# Fitting a minibinder to a PIN domain protein

A binder for this site on a PIN domain-containing protein from Sphingomonadaceae faces a mostly helical surface where oily side chains lie among polar and charged ones. Covering the oily groups is generally favorable, but any polar group buried along with them needs a partner to replace the water it loses.

Target sequence: MKAVDTNILARFILADDEHQSAMASEILGAPVWVSLTVWLELGWVLSKRAALGRAMVADAIETLLQLGTIHTADRDGLSWAVTRYREGADWADMIHLVSARSVADGFVTFDRGIAIHAGQSPVPVETLI

Starting minibinder, 88 residues: DFFEEAKEFLEKYGLPDEDMKKIIEAAKEAKEELEEEKNVDVYAGPNEVVEFEAASIGVISKARKGKLDIEAFKKHFKRIMKRLIKSQ

In silico complex, binder last:
């Protein structure tokens, strides 16, 4: 199984370069590994560099998660993160919470926005005063 | 069924009816061409809608910027469908 970088996923979703999109489609025809750091970067690439709206970024990530060849850590956590993102959460913040899920008892922050946007977070969120 | 779900997905993005129709027709043409090439009925199963949604993000993005590229979408979707037939 091969791991893929963000641009493999971006070329596949955006189909904005015929040659590279064709190669990306072939790679994604076999099992691939996508790390949390790649998911984090993809949200930025789609929202900021490709200028997709929030709903379209969420749809793009959600459809990738549903592809049978994409393997990743904490698929349920990523689905949760997509849901929070649709509702206004910062993508990177939600990925931070997902990454803490199985290894930490809580997530500590000075940013009140994280707890507010997380809803039912995969880890308890503690906002310091 | 498939094409109704595909239309529902496209409607979320406020595309002109003409653009949505062209995207749907291109998907139909891609499936028909693949059926002729493989001499089989193209039946991708339950994942076909998910693959259409994935394949359509790029064409929707371009269409919203006034740059509808039906040929790129059709090639992309046909390639995806060919892959799905092999995996079933």
């Amino acid at each position: 199984m091969k791991a893929v970088d963000t641009n493999i996923l971006a070329r596949f979703i955006l189909a904005d370069d015929e040659h590279q999109s064709a190669m990306a489609s072939e790679i994604l025809g076999a099992p691939v590994w996508v790390s949390l750091t790649v998911w984090l970067e993809l949200g930025w690439v789609l929202s900021k560099r490709a200028a997709l709206g929030r709903a379209m970024v969420a749809d793009a990530i959600e459809t990738l998660l549903q592809l049978g060849t994409i393997h990743t850590a904490d698929r349920d956590g990523l689905s949760w993160a997509v849901t929070r993102y649709r509702e206004g959460a910062d993508w990177a913040d939600m990925i931070h919470l997902v990454s803490a899920r199985s290894v930490a008892d809580g997530f500590v922050t000075f940013d009140r926005g994280i707890a507010i946007h997380a809803g039912q977070s995969p880890v308890p969120v503690e906002t310091l005063i | 069924d498939f094409f109704e779900e595909a239309k529902e997905f496209l409607e979320k993005y406020g595309l002109p009816d003409e653009d949505m129709k062209k995207i749907i027709e291109a998907a139909k043409e891609a499936k028909e061409e693949l059926e002729e090439e493989k001499n089989v009925d193209v039946y991708a199963g339950p994942n076909e809608v998910v693959e259409f949604e994935a394949a359509s993000i790029g064409v929707i993005s371009k269409a919203r910027k006034g740059k509808l590229d039906i040929e790129a979408f059709k090639k992309h979707f046909k390639r995806i469908m060919k892959r799905l037939i092999k995996s079933q």

All structures and binding effects here are computed, and however reasonable they look, none has been measured. Each candidate makes one or two swaps in the working design, the best binder so far. Swaps always refer to binder residues.

## 1. G14D/R83M

Problem: What follows from G14D/R83M, which puts aspartate in a loop and methionine in helix 4?

Solution: Predicted affinity is higher, and this becomes the working design. The binder's R83 lies against target L28 and G29 and hydrogen-bonds to the L28 backbone, whereas M83 rests on target E26. Position 14 has no steady contact either way. Elsewhere, binder E53 turns its packing on target T63 into a hydrogen bond, and binder G58 loses its backbone bond to target I13. Neither swap can be credited alone.

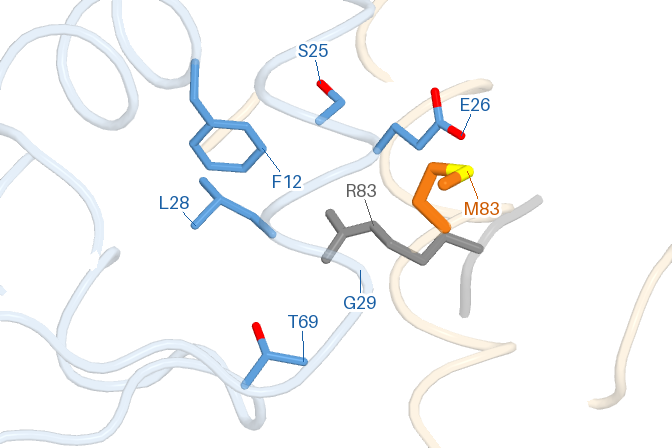
R83M near target F12, S25, E26, L28 and G29, with the old side chain gray, the new one orange and target residues blue. The close-ups each come from a single predicted structure, whose polar contacts are dashed; some don't hold up in repeat predictions, and the text doesn't count them.

## 2. H76S/I80M

Problem: How does the binder fare with H76S/I80M, both in helix 4?

Solution: The candidate has much lower predicted affinity and is dropped. Binder H76 covers target F12 and A15 and hydrogen-bonds to the F12 backbone, while serine only grazes A15. Methionine at 80 still meets target F12, as isoleucine does. The missing histidine is therefore the likelier cause.

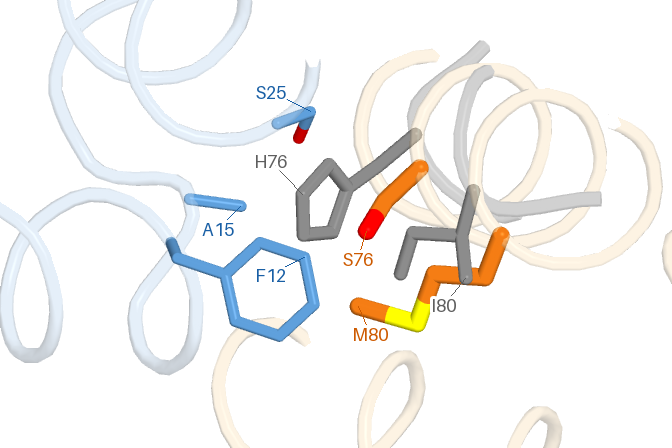
H76S and I80M beside target F12, A15 and S25.

## 3. L84N

Problem: Does L84N, a polar amide in place of leucine late in helix 4, make a difference?

Solution: Predicted affinity is about the same, and L84 stays. The leucine only brushes target L28, G29, L67 and T69, and asparagine makes no lasting contact. Binder M83 meanwhile gains contact with target F12. Position 84 seems to contribute little.

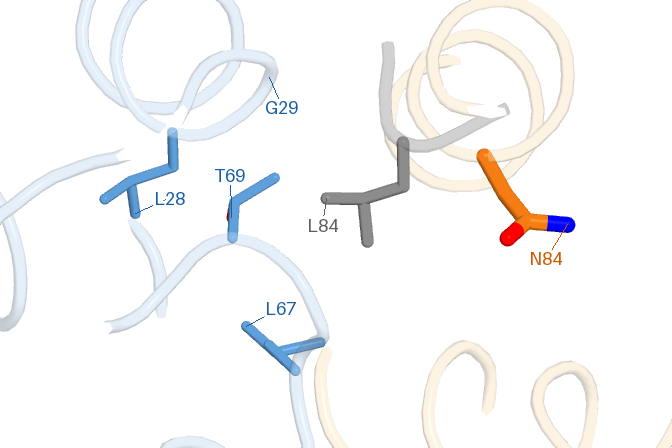
L84N with target L28, G29, L67 and T69.

## 4. H76I/R79F

Problem: What happens when H76I/R79F makes helix 4 more hydrophobic?

Solution: Predicted affinity is far lower, so neither swap is kept. In the working design, H76 bonds to the backbone of target F12, and R79 lies along target A22 and S25. The candidate cannot be placed reliably, so its contacts are unknown. Isoleucine's side chain cannot make histidine's hydrogen bond, which may be part of the cost.

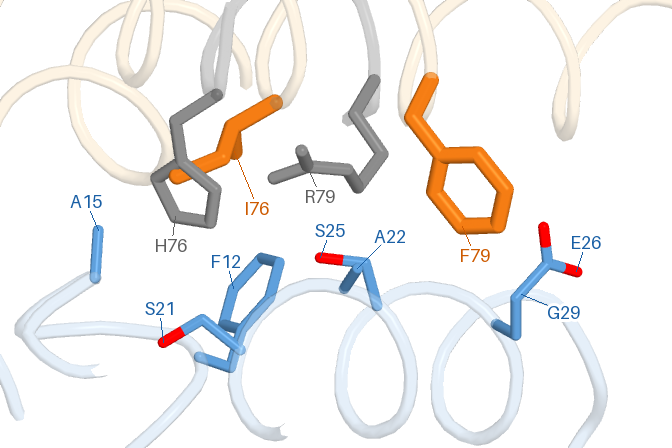
H76I and R79F near target F12, A15, A22 and S25.

## 5. Y13W/R79A

Problem: Y13W/R79A enlarges a ring in helix 1 and shortens a side chain in helix 4. What is the result?

Solution: Much lower predicted affinity rules out the pair. Binder Y13 rests on target M56 and hydrogen-bonds to D59. Tryptophan touches both, plus target A55, but lacks the bond. Alanine at 79 gives up arginine's contacts with target A22 and S25. Either loss could be responsible.

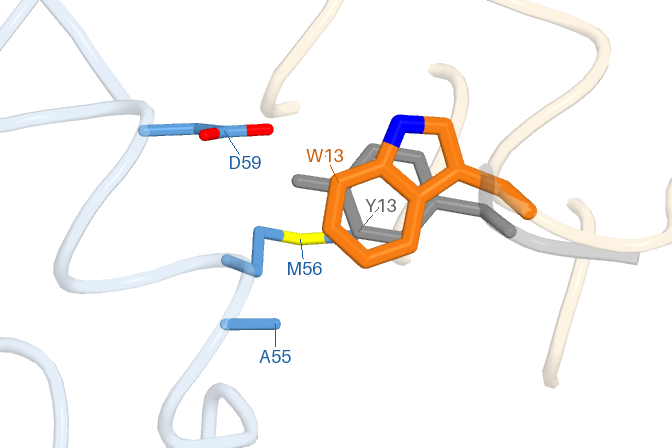
Y13W beside target A55, M56 and D59.

## 6. K12L

Problem: What does removing a positive charge from helix 1 with K12L do?

Solution: It leaves predicted affinity far lower, and lysine is retained. Binder K12 forms a salt bridge with target D59, although it also sits near the positive target R86. Leucine scarcely reaches D59. This single swap suggests that the bridge is worth more than any relief from repulsion.

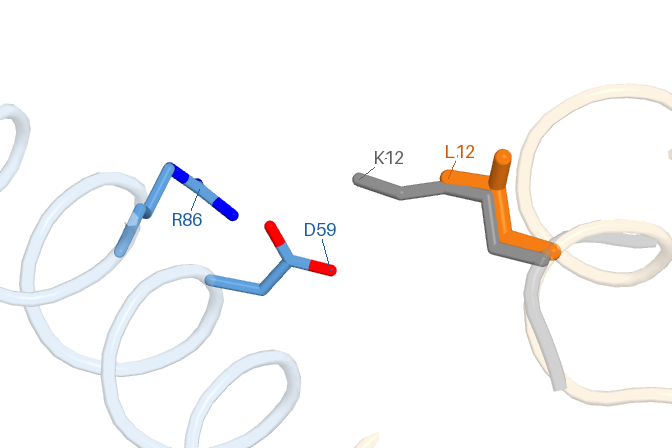
K12L with target D59 and R86.

## 7. R64K/I80K

Problem: How does R64K/I80K, placing lysines in helices 3 and 4, compare?

Solution: Predicted affinity is much lower, and the working design stands. Either residue at 64 only skims target M56. Lysine at 80 still lies on target F12, but brings a charge to an oily contact, probably at a cost in lost hydration. Binder E53 also loses its bond to target T63, and binder R79 its contact with target S25.

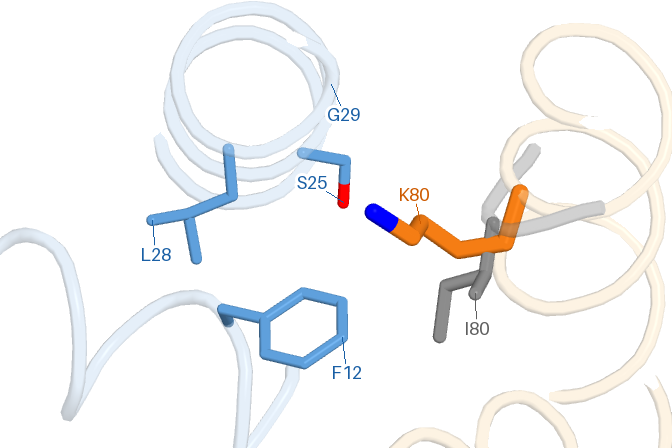
I80K near target F12, S25, L28 and G29.

## 8. Y13F/A54L

Problem: Y13F/A54L removes a hydroxyl in helix 1 and adds bulk in helix 3. Where does that leave the binder?

Solution: Its predicted affinity is far lower, and the swaps are discarded. No trustworthy arrangement of the complex emerges, so only the old contacts offer clues. Phenylalanine cannot make tyrosine's hydrogen bond to target D59, and leucine may be too large for the place where binder A54 meets target F12.

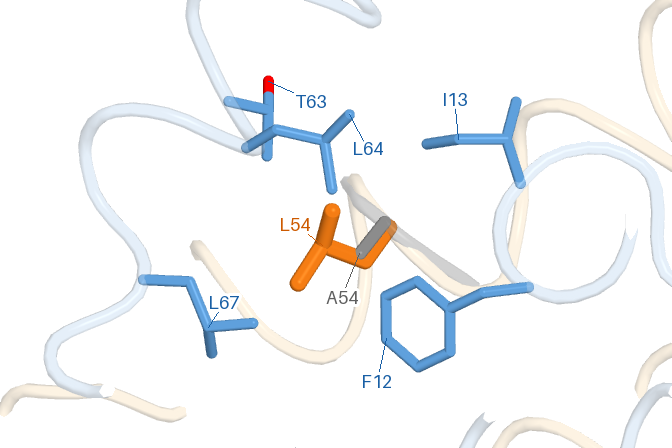
A54L among target F12, I13, T63, L64 and L67.

## 9. G58T/M83R

Problem: What comes of G58T/M83R, which replaces a helix 3 glycine and restores the original arginine in helix 4?

Solution: The pair gives much lower predicted affinity and is set aside. Binder G58 lightly touches target I13 and L14, while threonine bonds to the L14 backbone. Arginine at 83 trades target E26 for F12 and S25, bonding to the S25 backbone. Despite these new bonds, binder H76 stops packing against target F12, perhaps because the added bulk displaces it.

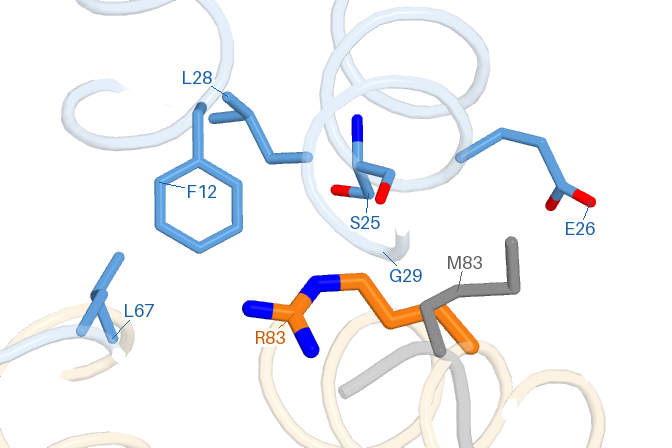
M83R near target F12, S25, E26 and L28.

## 10. G58I

Problem: What is the effect of G58I alone in helix 3?

Solution: Predicted affinity is far lower, so glycine stays. Isoleucine reaches target A15, and binder I57 gains contact with target D59, but binder H76 again loses its packing on target F12. Threonine and isoleucine both branch close to the backbone, and their shared effect suggests that position 58 has little spare room.

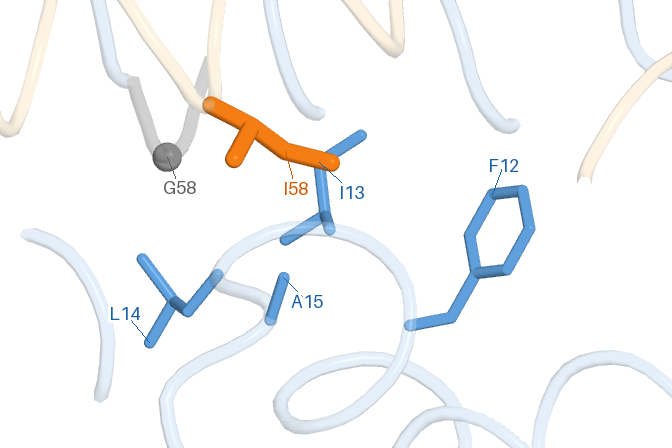
G58I beside target F12, I13, L14 and A15.

## 11. A54H/R64D

Problem: How does helix 3 respond to the ring and the acid of A54H/R64D?

Solution: This candidate is rejected with much lower predicted affinity. Before the swaps, binder A54 sits on target F12 and binder R64 just reaches target M56. Afterward, the binder's placement is too uncertain to read. Crowding at 54 is plausible, though the charge reversal at 64 may also matter.

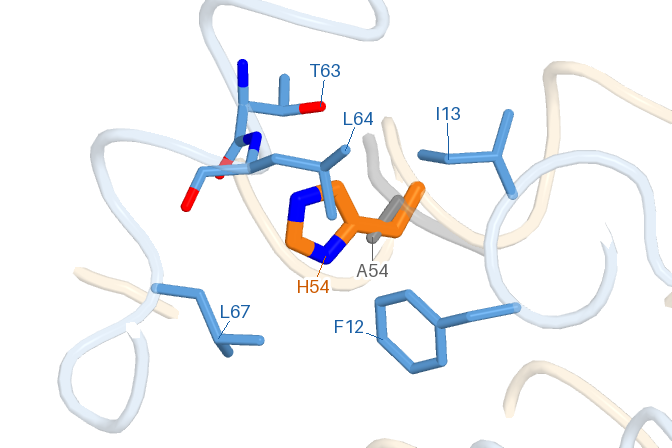
A54H among target F12, I13, T63, L64 and L67.

## 12. A54Q/I80W

Problem: What happens when A54Q/I80W enlarges side chains on both helices 3 and 4?

Solution: Predicted affinity comes out far lower, and neither swap carries forward. Both positions keep touching target F12. Glutamine adds target T63 and L67, with a bond to the T63 backbone, and tryptophan adds target S25, L28 and L67. Binder G58 regains its bond to target I13, while binder E53 loses its bond to T63. The wider contact does not explain the result, but may conceal strain.

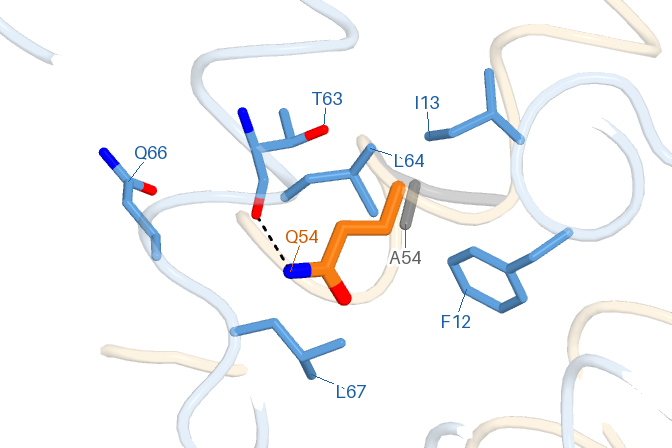
A54Q with target F12, T63, Q66 and L67.

## 13. S61N/R79P

Problem: S61N/R79P puts asparagine in helix 3 and proline in helix 4. How does it do?

Solution: With much lower predicted affinity, it is not adopted. Asparagine sits more fully on target L52 and M56 than serine does. Proline, however, replaces arginine's packing on target A22 and S25 with faint contact at S25 and E26, and binder E53 loses its hydrogen bond to target T63. Lacking a backbone NH, proline may also distort helix 4.

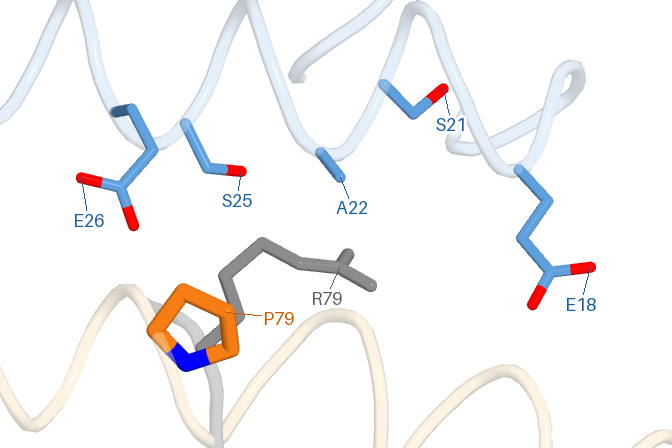
R79P near target E18, A22, S25 and E26.

## 14. V50I/R64I

Problem: What do the two helix 3 isoleucines of V50I/R64I bring?

Solution: Predicted affinity is higher, and both join the working design. Binder V50 touches target Q66 and L67, while I50 keeps only Q66. Position 64 remains at the fringe of target M56. These contacts do not account for the gain, and the two swaps cannot be separated.

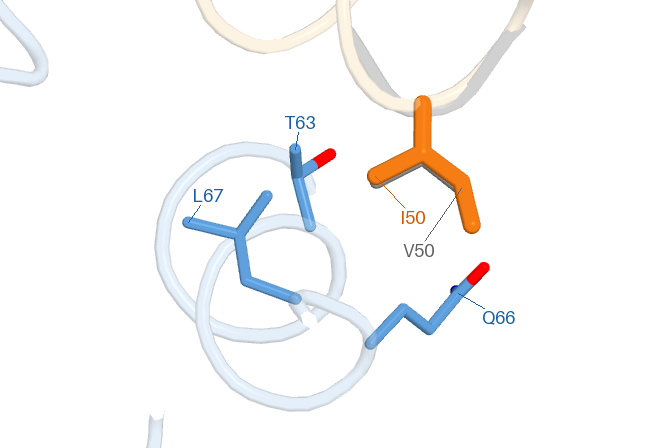
V50I beside target T63, Q66 and L67.

## 15. A54S/I57L

Problem: How much do the chemically modest swaps A54S/I57L in helix 3 matter?

Solution: They make predicted affinity far lower and are dropped. Serine still meets target F12, but sets a hydroxyl by a nonpolar ring. Binder I57 spans target I13, M56, D59 and A60, whereas leucine misses M56. The bond from binder E53 to target T63 also disappears. This patch appears sensitive to shape, polarity or both.

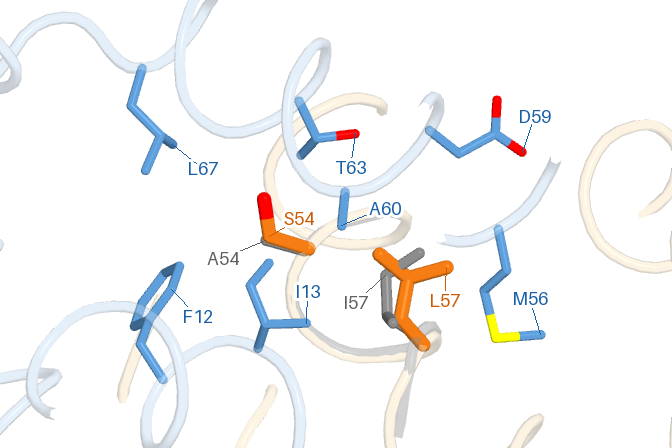
A54S and I57L with target F12, I13, M56, D59 and A60.

## 16. E51A

Problem: What follows when E51A trims a helix 3 glutamate to alanine?

Solution: Higher predicted affinity makes this the working design. Neither residue contacts the target steadily, so the interface gives no direct explanation. Alanine may stabilize the helix, or removing a negative charge may help at a distance.

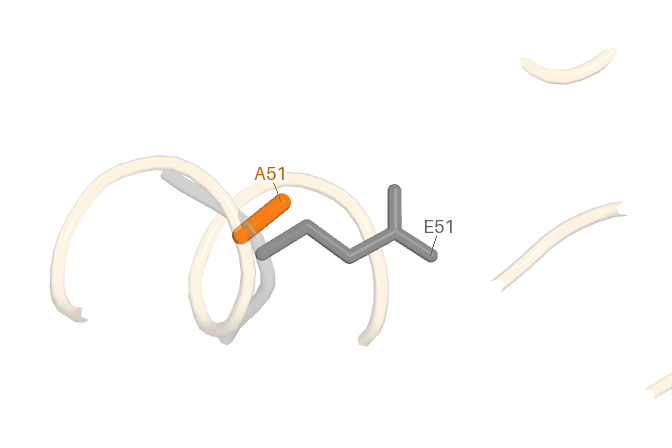
E51A, with no target residue close enough to be drawn.

## 17. K12R/K65R

Problem: Does exchanging lysines for arginines in helices 1 and 3, K12R/K65R, change anything?

Solution: Predicted affinity is essentially unchanged, and the lysines remain. Arginine at 12 preserves the salt bridge to target D59 and is still near target R86, consistent with charge being what counts here. At 65, a glancing contact with target A50 becomes a hydrogen bond to its backbone, without evident benefit.

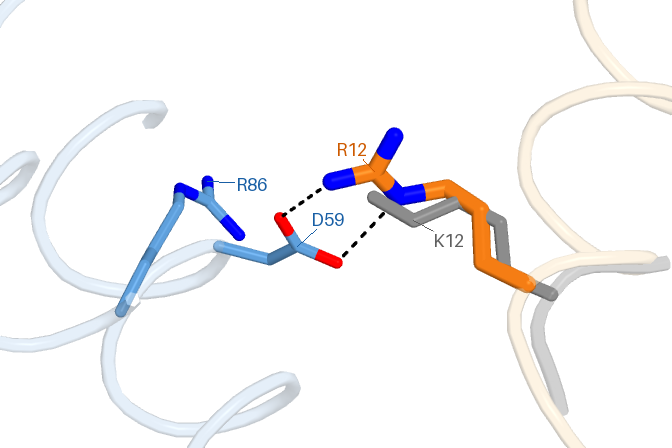
K12R with target D59 and R86.

## 18. H76R/M83I

Problem: What is the outcome of H76R/M83I in helix 4?

Solution: Predicted affinity is much lower, so the working design is kept. Arginine preserves histidine's bond to the target F12 backbone and its contact with A15, but no longer packs against F12. Binder M83 by now covers target F12, S25, L28 and G29, while isoleucine reaches only S25 and G29. The salt bridge to target E18 passes from binder R79 to K75. Uncovering the hydrophobic F12 and L28 is a likely cost.

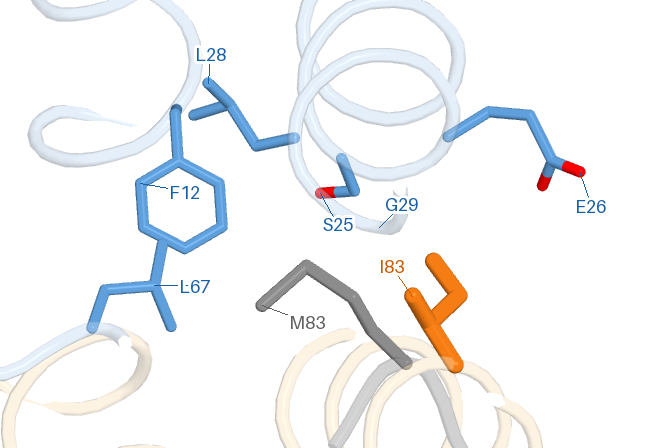
M83I near target F12, S25, L28 and G29.

## The final design

Candidate 16 is the best overall. It carries G14D/V50I/E51A/R64I/R83M, its interface is modelled with confidence, and its predicted affinity is much higher than that of the starting design.

Final sequence: DFFEEAKEFLEKYDLPDEDMKKIIEAAKEAKEELEEEKNVDVYAGPNEVIAFEAASIGVISKAIKGKLDIEAFKKHFKRIMKMLIKSQ

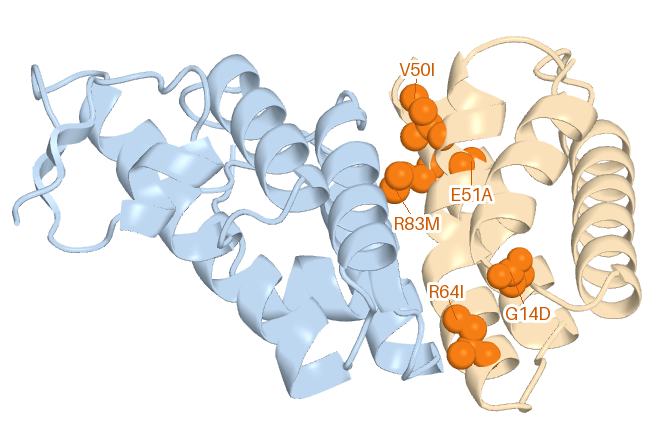
The final complex, with the target pale blue, the binder pale orange and side chains that differ from the start as orange spheres.

## What this target wants from a binder

The predictions favor a close fit around target F12, supplied by a small A54, nonpolar I80 and M83, and an H76 that both packs and bonds to the backbone. Nearby, they favor glycine at binder position 58. Binder I57 covers target I13, M56 and A60, with binder I60 and Y13 also resting on M56.

Around this core, the favored design pairs its polar groups. Target D59 receives a positive charge from binder position 12, either lysine or arginine, along with a hydrogen bond from Y13 and packing from F9. Binder E53 bonds to target T63, and binder R79 lies along target A22 and S25 while bridging to E18. At the margins, the predictions favor binder I50 and I64 as a pair, and alanine at 51.

They argue against losing the charge at binder position 12 or putting a branched side chain at 58. Less certainly, because the evidence comes from paired swaps, they disfavor bulk or polarity at 54, charge at 80, and replacing Y13, H76 or R79. Extra contacts alone are a poor guide to predicted affinity at this site.